Biochemist: The target is an anti-sigma factor antagonist from Pseudomonadota, and the binder is a 70-residue minibinder.
Target sequence: MRVAKEVRDDRTVLSIQEDRIDAHNSGELKDVVLKTLEGGAQNVVIDLARVQFIDSSGLGALLSGYKNASLRSSGFALAGLQPRVRSMFELTRLHRVFDIYPSLQLALSA
Starting binder sequence: SPSSAAEEARRARIIRRLREAKRKASPKNAPYYDVLIRIAEVNPKGAEELFEEAKNGKSGFPEKLRKALQ

Computed backbone of the complex, before any changes:
Amino acid sequence: MRVAKEVRDDRTVLSIQEDRIDAHNSGELKDVVLKTLEGGAQNVVIDLARVQFIDSSGLGALLSGYKNASLRSSGFALAGLQPRVRSMFELTRLHRVFDIYPSLQLALSA
Amino acid sequence: SPSSAAEEARRARIIRRLREAKRKASPKNAPYYDVLIRIAEVNPKGAEELFEEAKNGKSGFPEKLRKALQ
């Protein structure tokens, strides 16, 4: 999985460079997030601006990241959901689970 | 604590119900239950509400979710 990592102040940004998060790559996403948290990141931001599609495996990886961050009292946020992905989050009420920002820039301003 | 054990039992019951519904679902609708099961792992009440909405024929709910998963 192609991921760009950037540390900005107390935030670690993981920018997903894939069009899709599905069963083929969701395990890698889960591992990258877990390793980032194990490395001591206090706030993780997942930048999804390039991601066009997420299936149930991809959602499972994001929920695992949320859970692991919560266990460490670390922040966990999503940024830049494309409209179809955002609609799925709203239909499934995942927008009540995650801290979600319209853009990476807004997530970093919070 | 008894409260924690009750919450785990509720989660298990809801997930069991969703798996049973998935087993009976058409291939077209099965992926929607996979999403509900993932939600139930962190928010059992929310997953149950969505499941009940689908059972009660709420306007277009399973279809809207199915389209979002495509």

Structural biologist: Both the structures and the binding verdicts here are computed, with each verdict resting on how good the predicted interface looks; nothing has been measured.

Biochemist: The first step makes one edit, L50M, in the binder's helix 3. Is the variant's binding stronger or weaker?

Structural biologist: Neither; it is predicted to be about equal, so the starting design remains the current lead. Leucine and methionine are both hydrophobic and similar in size, which may be why little changes. The model can't place either version on the target with confidence, so there are no contacts to compare.

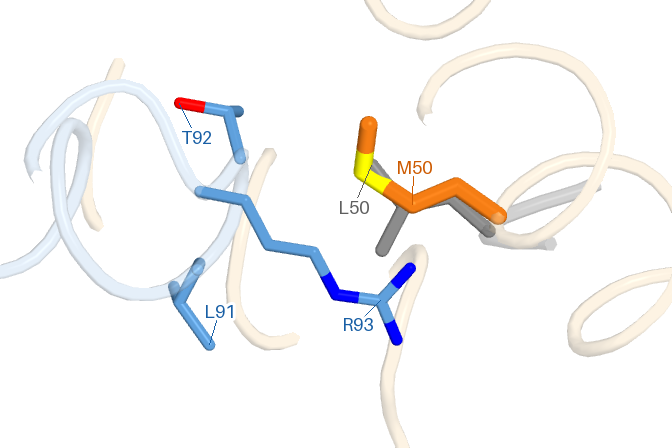
Close-up of L50M, with the old side chain in gray, the new one in orange and the target's L91, T92 and R93 in blue. Dashes in these pictures mark polar contacts in a single prediction; the description keeps to bonds found in a majority of the models.

Biochemist: Next is P31E/R38E, two edits in helix 2. Rank the variant against the current lead: which binds the target more strongly?

Structural biologist: The variant, by a large predicted margin, and it becomes the current lead. There is now a pose worth reading. E38 lies lightly against the target's G60 and L63, while E31 has no lasting contact. These contacts are too slight to explain so large a gain. One inference is charge: this face of the target carries several arginines and lysines, so acidic residues may suit it better than R38 did. The edits came together, so neither can claim the credit.

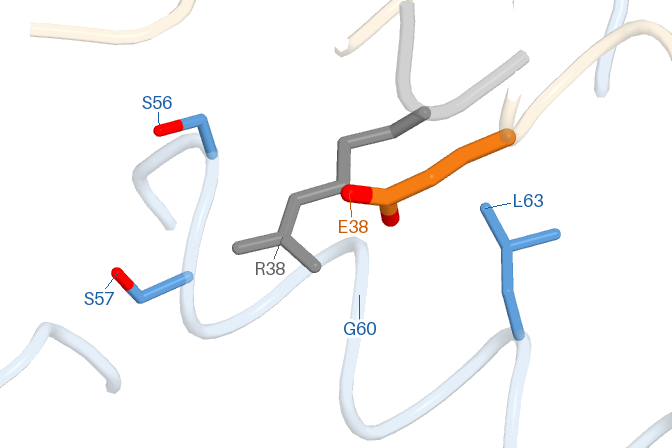
Close-up of the R38E edit, with the target's S56, S57, G60 and L63.

Biochemist: The next step is L50N/K67D, in helices 3 and 4 of the binder. If my goal is tighter binding, is it worth synthesizing?

Structural biologist: Probably not; it is predicted to bind worse, and the current lead stays. L50 packs against the target's T92 and R93. N50 forms a hydrogen bond to R93 and still packs on it, but loses T92. Binder residue 67 touches nothing steadily before or after. Perhaps the polar side chain gives up more hydrophobic packing than its hydrogen bond returns here, though K67D could also contribute.

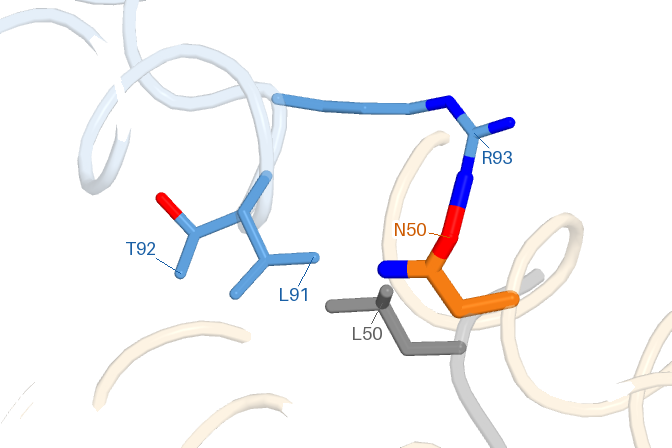
Close-up of the L50N edit, with the target's L91, T92 and R93.

Biochemist: Now R17L/V35A, in helices 1 and 2. Hypothetically, would this make the binder better or worse at binding?

Structural biologist: Worse, and by a lot, according to the prediction, so the lead is unchanged. R17 has no steady contact with the target, and V35 only grazes S56 and L59. With both edits in place, the confident pose is gone. Alanine is smaller than valine and offers less to pack with, which may matter, but such light contacts don't account for the size of the loss.

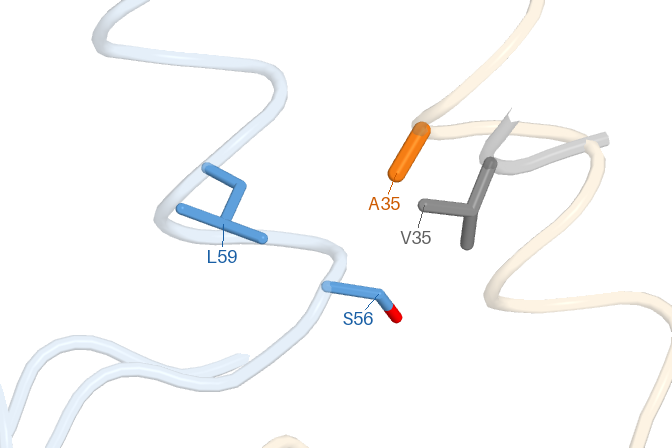
Close-up of the V35A edit, with the target's S56 and L59.

Biochemist: Next is a single edit in helix 3, E53R. Stronger or weaker?

Structural biologist: Much weaker, the model predicts, and the edit is not kept. In the current lead, E53 forms a salt bridge with the target's R93. R53 puts a positive charge close to that same arginine. Losing an attraction and gaining a repulsion is the likely reason, and since this edit stands alone, the predicted loss in this lead belongs to it.

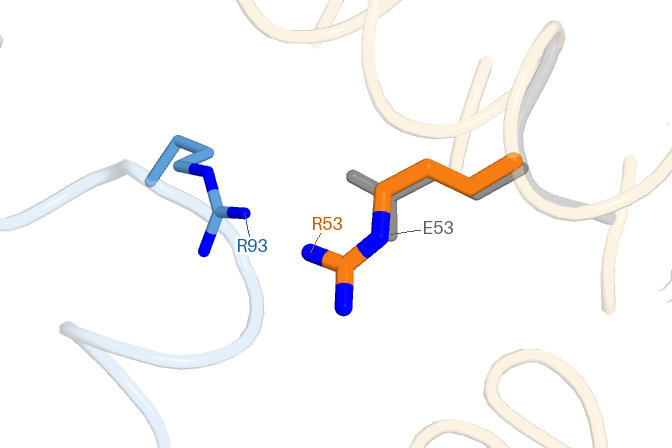
Close-up of E53R, with the target's R93.

Biochemist: The next step is G46L/E53R/K67D: two edits in helix 3 and one in helix 4. How does it rank against the current lead?

Structural biologist: The current lead is expected to bind far more strongly, so it stays. L46 now packs on the target's R93, which G46 only brushed. R53 again sits near R93 with like charge, and D67 makes no steady contact. Elsewhere, E31 gains a hydrogen bond to S56, V35 packs on S56 and L65 packs on T92. In exchange, V42 and N43 lose their packing on V97, and N43 loses its hydrogen bond to the backbone of R93. The charge clash at 53 probably contributes, but three edits together can't be separated.

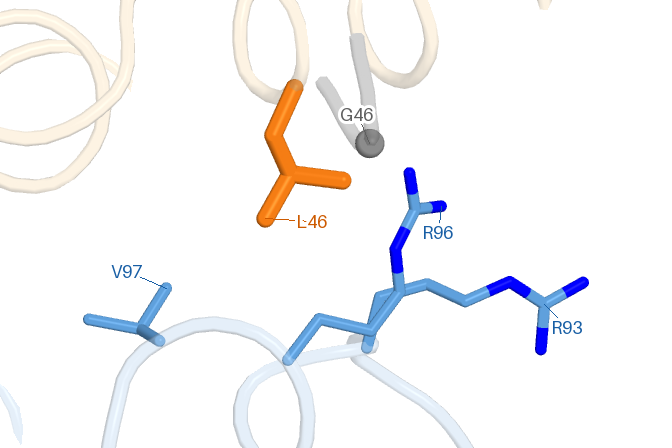
Close-up of the G46L edit, with the target's R93, R96 and V97.

Biochemist: What about E53R/A68L, in helices 3 and 4? Is that one worth making for tighter binding?

Structural biologist: No, it is predicted to bind much worse, and the lead holds. L68 does pack on the target's S87, M88 and L91, where A68 makes only light contact with F53, I54, M88 and L91. L65 also packs on L91, and the backbone of the binder's K67 hydrogen-bonds to R84. But three polar links disappear: E41 with the target's K67, N43 with the backbone of R93, and E49 with R96. R53 is also back beside R93. The added hydrophobic bulk apparently doesn't make up for the lost charge pairing.

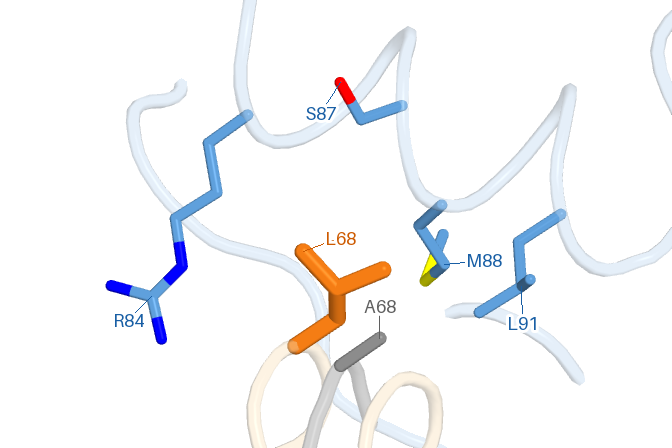
Close-up of the A68L edit, with the target's R84, S87, M88 and L91.

Biochemist: Now I14V/S26A/E53R, with I14 in helix 1 and S26 in a loop. Better or worse?

Structural biologist: Far worse, on the prediction, so nothing is carried forward. Positions 14 and 26 have no steady contact with the target before or after. The visible change at the edited sites is at 53, where the salt bridge to R93 again gives way to like charge. L65 gains packing on L91, without rescuing the design. The repulsion at 53 is the likeliest cause, as E53R alone is also predicted to weaken this lead.

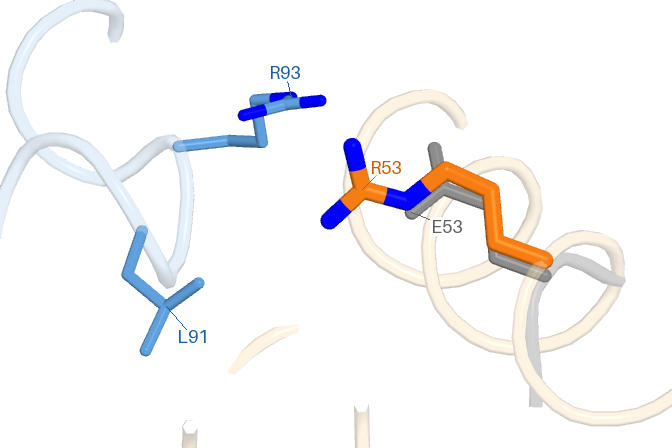
Close-up of the E53R edit, with the target's L91 and R93.

Biochemist: Next comes V35A/K67D, in helices 2 and 4. Does binding get stronger or weaker?

Structural biologist: Much weaker, as modelled, and the current lead stays. V35 has its light contact with S56 and L59, and the binder's K67 has none. The variant has no confident pose, so its contacts can't be read. The smaller alanine may pack less well, but K67D changes the charge as well, and this step can't tell the two apart.

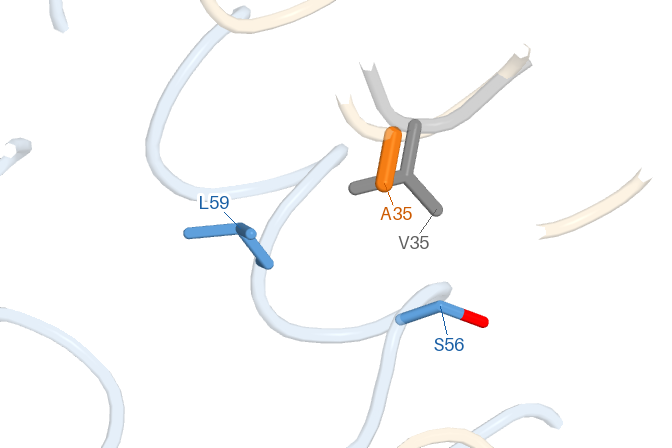
Close-up of the V35A edit, laid onto the earlier design's pose, with the target's S56 and L59.

Biochemist: The next step is Y32V/G46L/E53R, one edit in helix 2 and two in helix 3. Which ranks higher, this variant or the current lead?

Structural biologist: The variant, by a large predicted margin, and all three edits go into the new lead. L46 packs on the target's R93. R53 still has like charge near R93, but now also hydrogen-bonds to the backbone of L91. E31 hydrogen-bonds to S56 and its backbone, despite sitting near the acidic D55. The variant loses the salt bridge from E41 to the target's K67, the packing of V42 on V97 and N43's bond to the backbone of R93. R53's new hydrogen bond may help offset the repulsion. Position 32 touches nothing steadily, so the contacts don't show what Y32V does, and the gain belongs to the set.

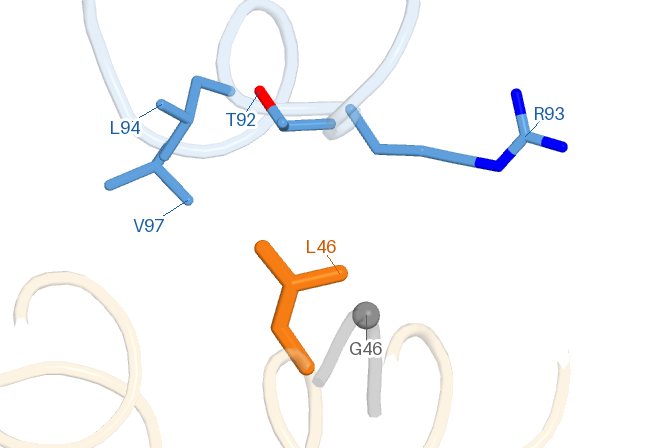
Close-up of the G46L edit, with the target's T92, R93, L94 and V97.

Biochemist: Starting from that lead, take R53T/L65K, in helices 3 and 4. Is it worth synthesizing?

Structural biologist: No, it is predicted to bind far worse, so the lead is kept. R53 has its hydrogen bond to the backbone of L91, and L65 packs on M88 and T92. The variant has no confident pose. Putting a charged lysine where leucine packs is a plausible cause, but the shorter T53 may also matter.

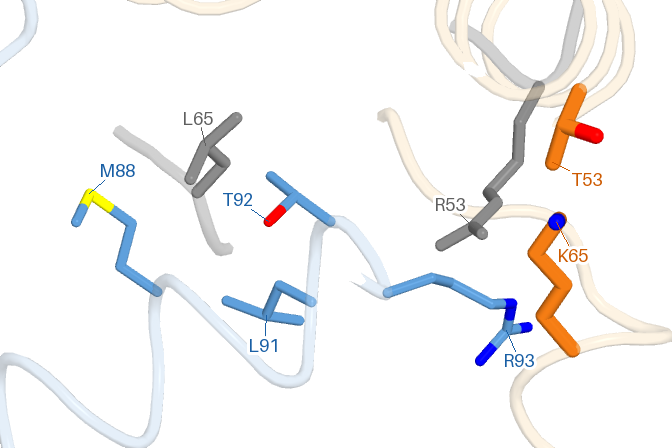
Close-up of the L65K and R53T edits, laid onto the earlier design's pose, with the target's M88, L91, T92 and R93.

Biochemist: Now R53H/F61M/L65Y, where F61 sits in the loop before helix 4. Would that make the binder better or worse?

Structural biologist: Worse, and the predicted drop is large; the lead doesn't change. F61 packs on the target's L91, next to the contacts already described for R53 and L65. All three contact residues change at once, and the confident pose disappears. Tyrosine is bulkier and more polar than leucine, so it may fit poorly at 65, but no single edit can be blamed.

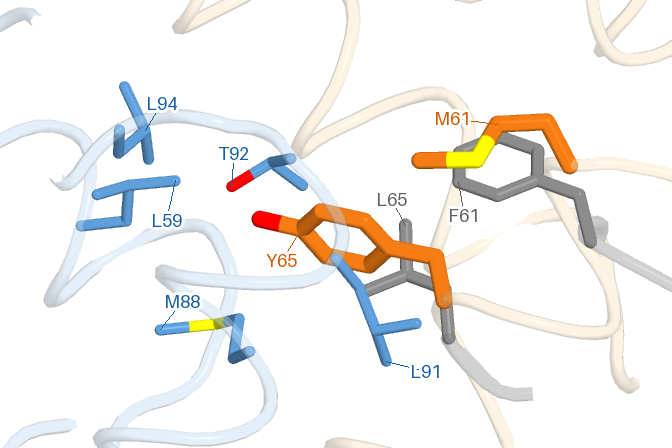
Close-up of the L65Y and F61M edits, laid onto the earlier design's pose, with the target's L59, M88, L91, T92 and L94.

Biochemist: Next is E38R/L50I/L69N, spread over helices 2, 3 and 4. Stronger or weaker?

Structural biologist: Far weaker, by the model's estimate, and the lead remains. In the lead, E38 packs on the target's S56 and G60, L50 packs on T92, and L69 lightly touches F53, I54, D55, R84 and M88. None of this can be traced in the variant, which has no reliable pose. E38R restores a positive charge on a binder facing a basic surface, which may hurt, though the other two edits could share the blame.

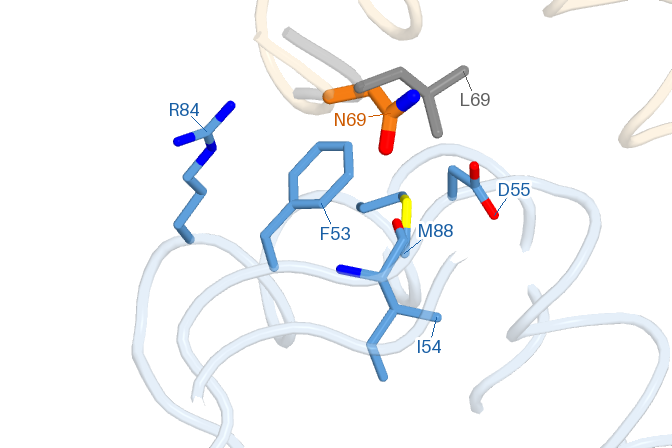
Close-up of the L69N edit, with the target's F53, I54, D55, R84 and M88.

Biochemist: The next step is D34Y/V42I/L65F, two edits in helix 2 and one in helix 4. How does it compare with the lead?

Structural biologist: The lead is predicted to bind much more strongly and is retained. Y34 packs on the target's S56 and G60, where D34 only grazed S56. I42 keeps its packing on L63 and Y66 but swaps the target's K67 for V97. F65 keeps T92 and loses M88. E49 gains a salt bridge with R96, L50 packs on R93 and L69 packs on S56. Against that, E31 loses its hydrogen bonds to S56 and its backbone. All three new side chains are larger, so crowding is a possible reason, but the contacts don't settle it.

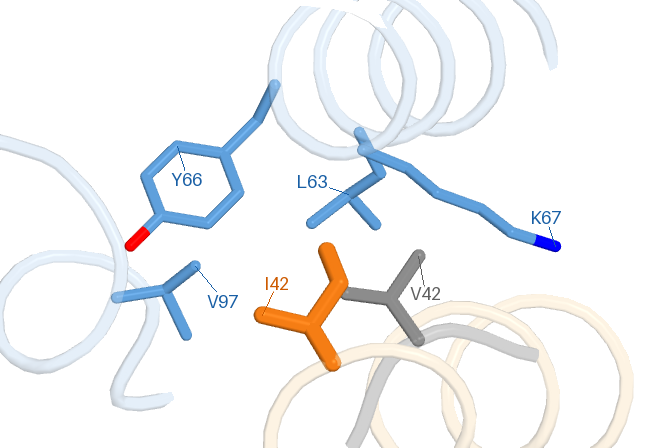
Close-up of the V42I edit, with the target's L63, Y66, K67 and V97.

Biochemist: Now V35A/I39T/L65R, in helices 2 and 4. Is it a sensible candidate for tighter binding?

Structural biologist: No, the expected result is much worse binding, and the lead stands. V35 packs on S56, I39 on T92 and L94, and L65 on M88 and T92. The edits replace these three hydrophobic side chains with a smaller, a polar and a charged one, and no confident pose survives. Loss of hydrophobic packing is the natural inference, shared among the three.

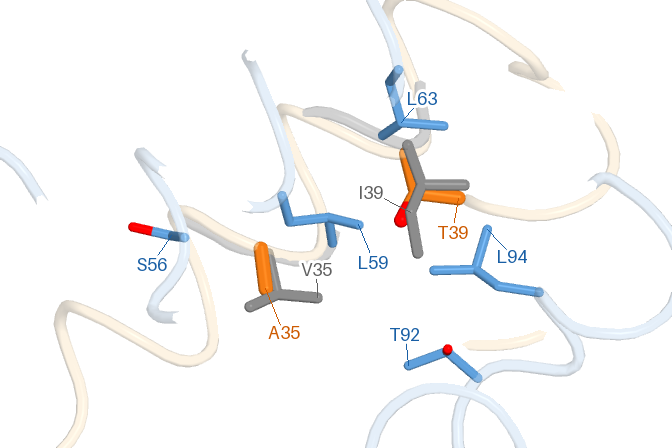
Close-up of the V35A and I39T edits, laid onto the earlier design's pose, with the target's S56, L59, L63, T92 and L94.

Biochemist: Next is L50F/F61Q, in helix 3 and the loop. Better or worse?

Structural biologist: Much worse, the prediction says, so neither edit is kept. L50 packs on T92 and F61 on L91, and the variant has no confident pose. F50 is bulkier, and Q61 replaces an aromatic ring with a polar chain. Either could disturb the packing, and the step doesn't separate them.

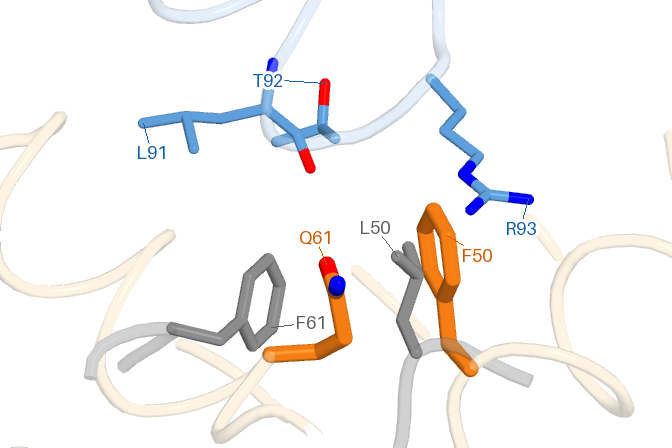
Close-up of the L50F and F61Q edits, with the target's L91, T92 and R93.

Biochemist: Now L50N by itself, on the current lead. Is binding stronger or weaker?

Structural biologist: Stronger, by a clear predicted margin, and the edit is carried forward. N50 still packs on T92 and adds a hydrogen bond to its backbone. R53 now packs on R93 too, while A68 loses its packing on M88. The likely reason is that asparagine gains a polar contact here without giving up T92. In the earlier step with L50N, T92 was lost, but that step had a different lead and also carried K67D.

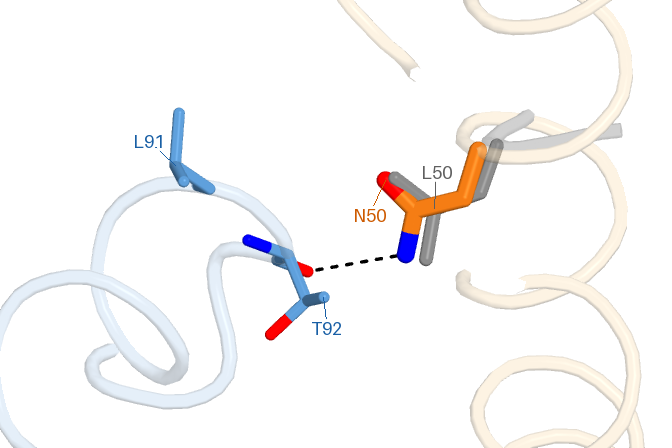
Close-up of L50N, with the target's L91 and T92.

Biochemist: Which design is best at the end?

Structural biologist: The one from that last step, which carries P31E, Y32V, R38E, G46L, L50N and E53R. It is predicted to bind far better than the starting design, through a confident modelled interface.
Final binder sequence: SPSSAAEEARRARIIRRLREAKRKASPKNAEVYDVLIEIAEVNPKLAEENFERAKNGKSGFPEKLRKALQ

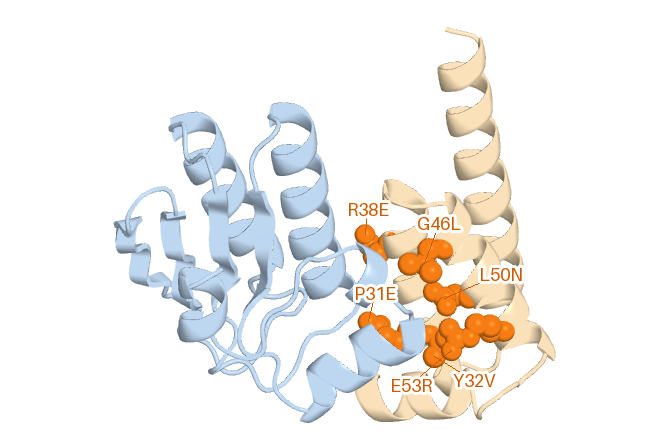
The whole final complex, with the target in pale blue, the binder in pale orange and the side chains that differ from the start as orange spheres.

Biochemist: So what does this target want from a binder?

Structural biologist: The predictions favor a hydrophobic core with polar contacts around it. In helix 2, V35, I39 and V42 pack across the target's S56, L59, L63, Y66, K67, T92 and L94. F61, K64 and L65 cover L91, M88 and T92. Keep 35, 39, 61 and 65 hydrophobic: every polar, charged or smaller replacement tried there falls in a losing step, as do tyrosine and phenylalanine at 65 and methionine at 61. Those edits always came in combinations, so the evidence for each position is suggestive.

Acidic residues suit several places. E31 hydrogen-bonds to S56, E38 packs on S56 and G60, and E49 forms a salt bridge with R96. Avoid returning arginine to 38, though that too was only tested alongside other edits.

Helix 3 depends most on context. At 46, leucine packs on R93 and L94 in the final design, but it also appears in a losing step. At 50, asparagine is favored once it can both pack on T92 and bond to its backbone. At 53, arginine beside R93 is predicted to hurt on its own in the earlier lead, yet it belongs to the winning set with Y32V and G46L, where it reaches the backbone of L91. Judge that position together with its neighbors. Finally, be wary of K67D in the binder: it appears only in losing steps, though never alone.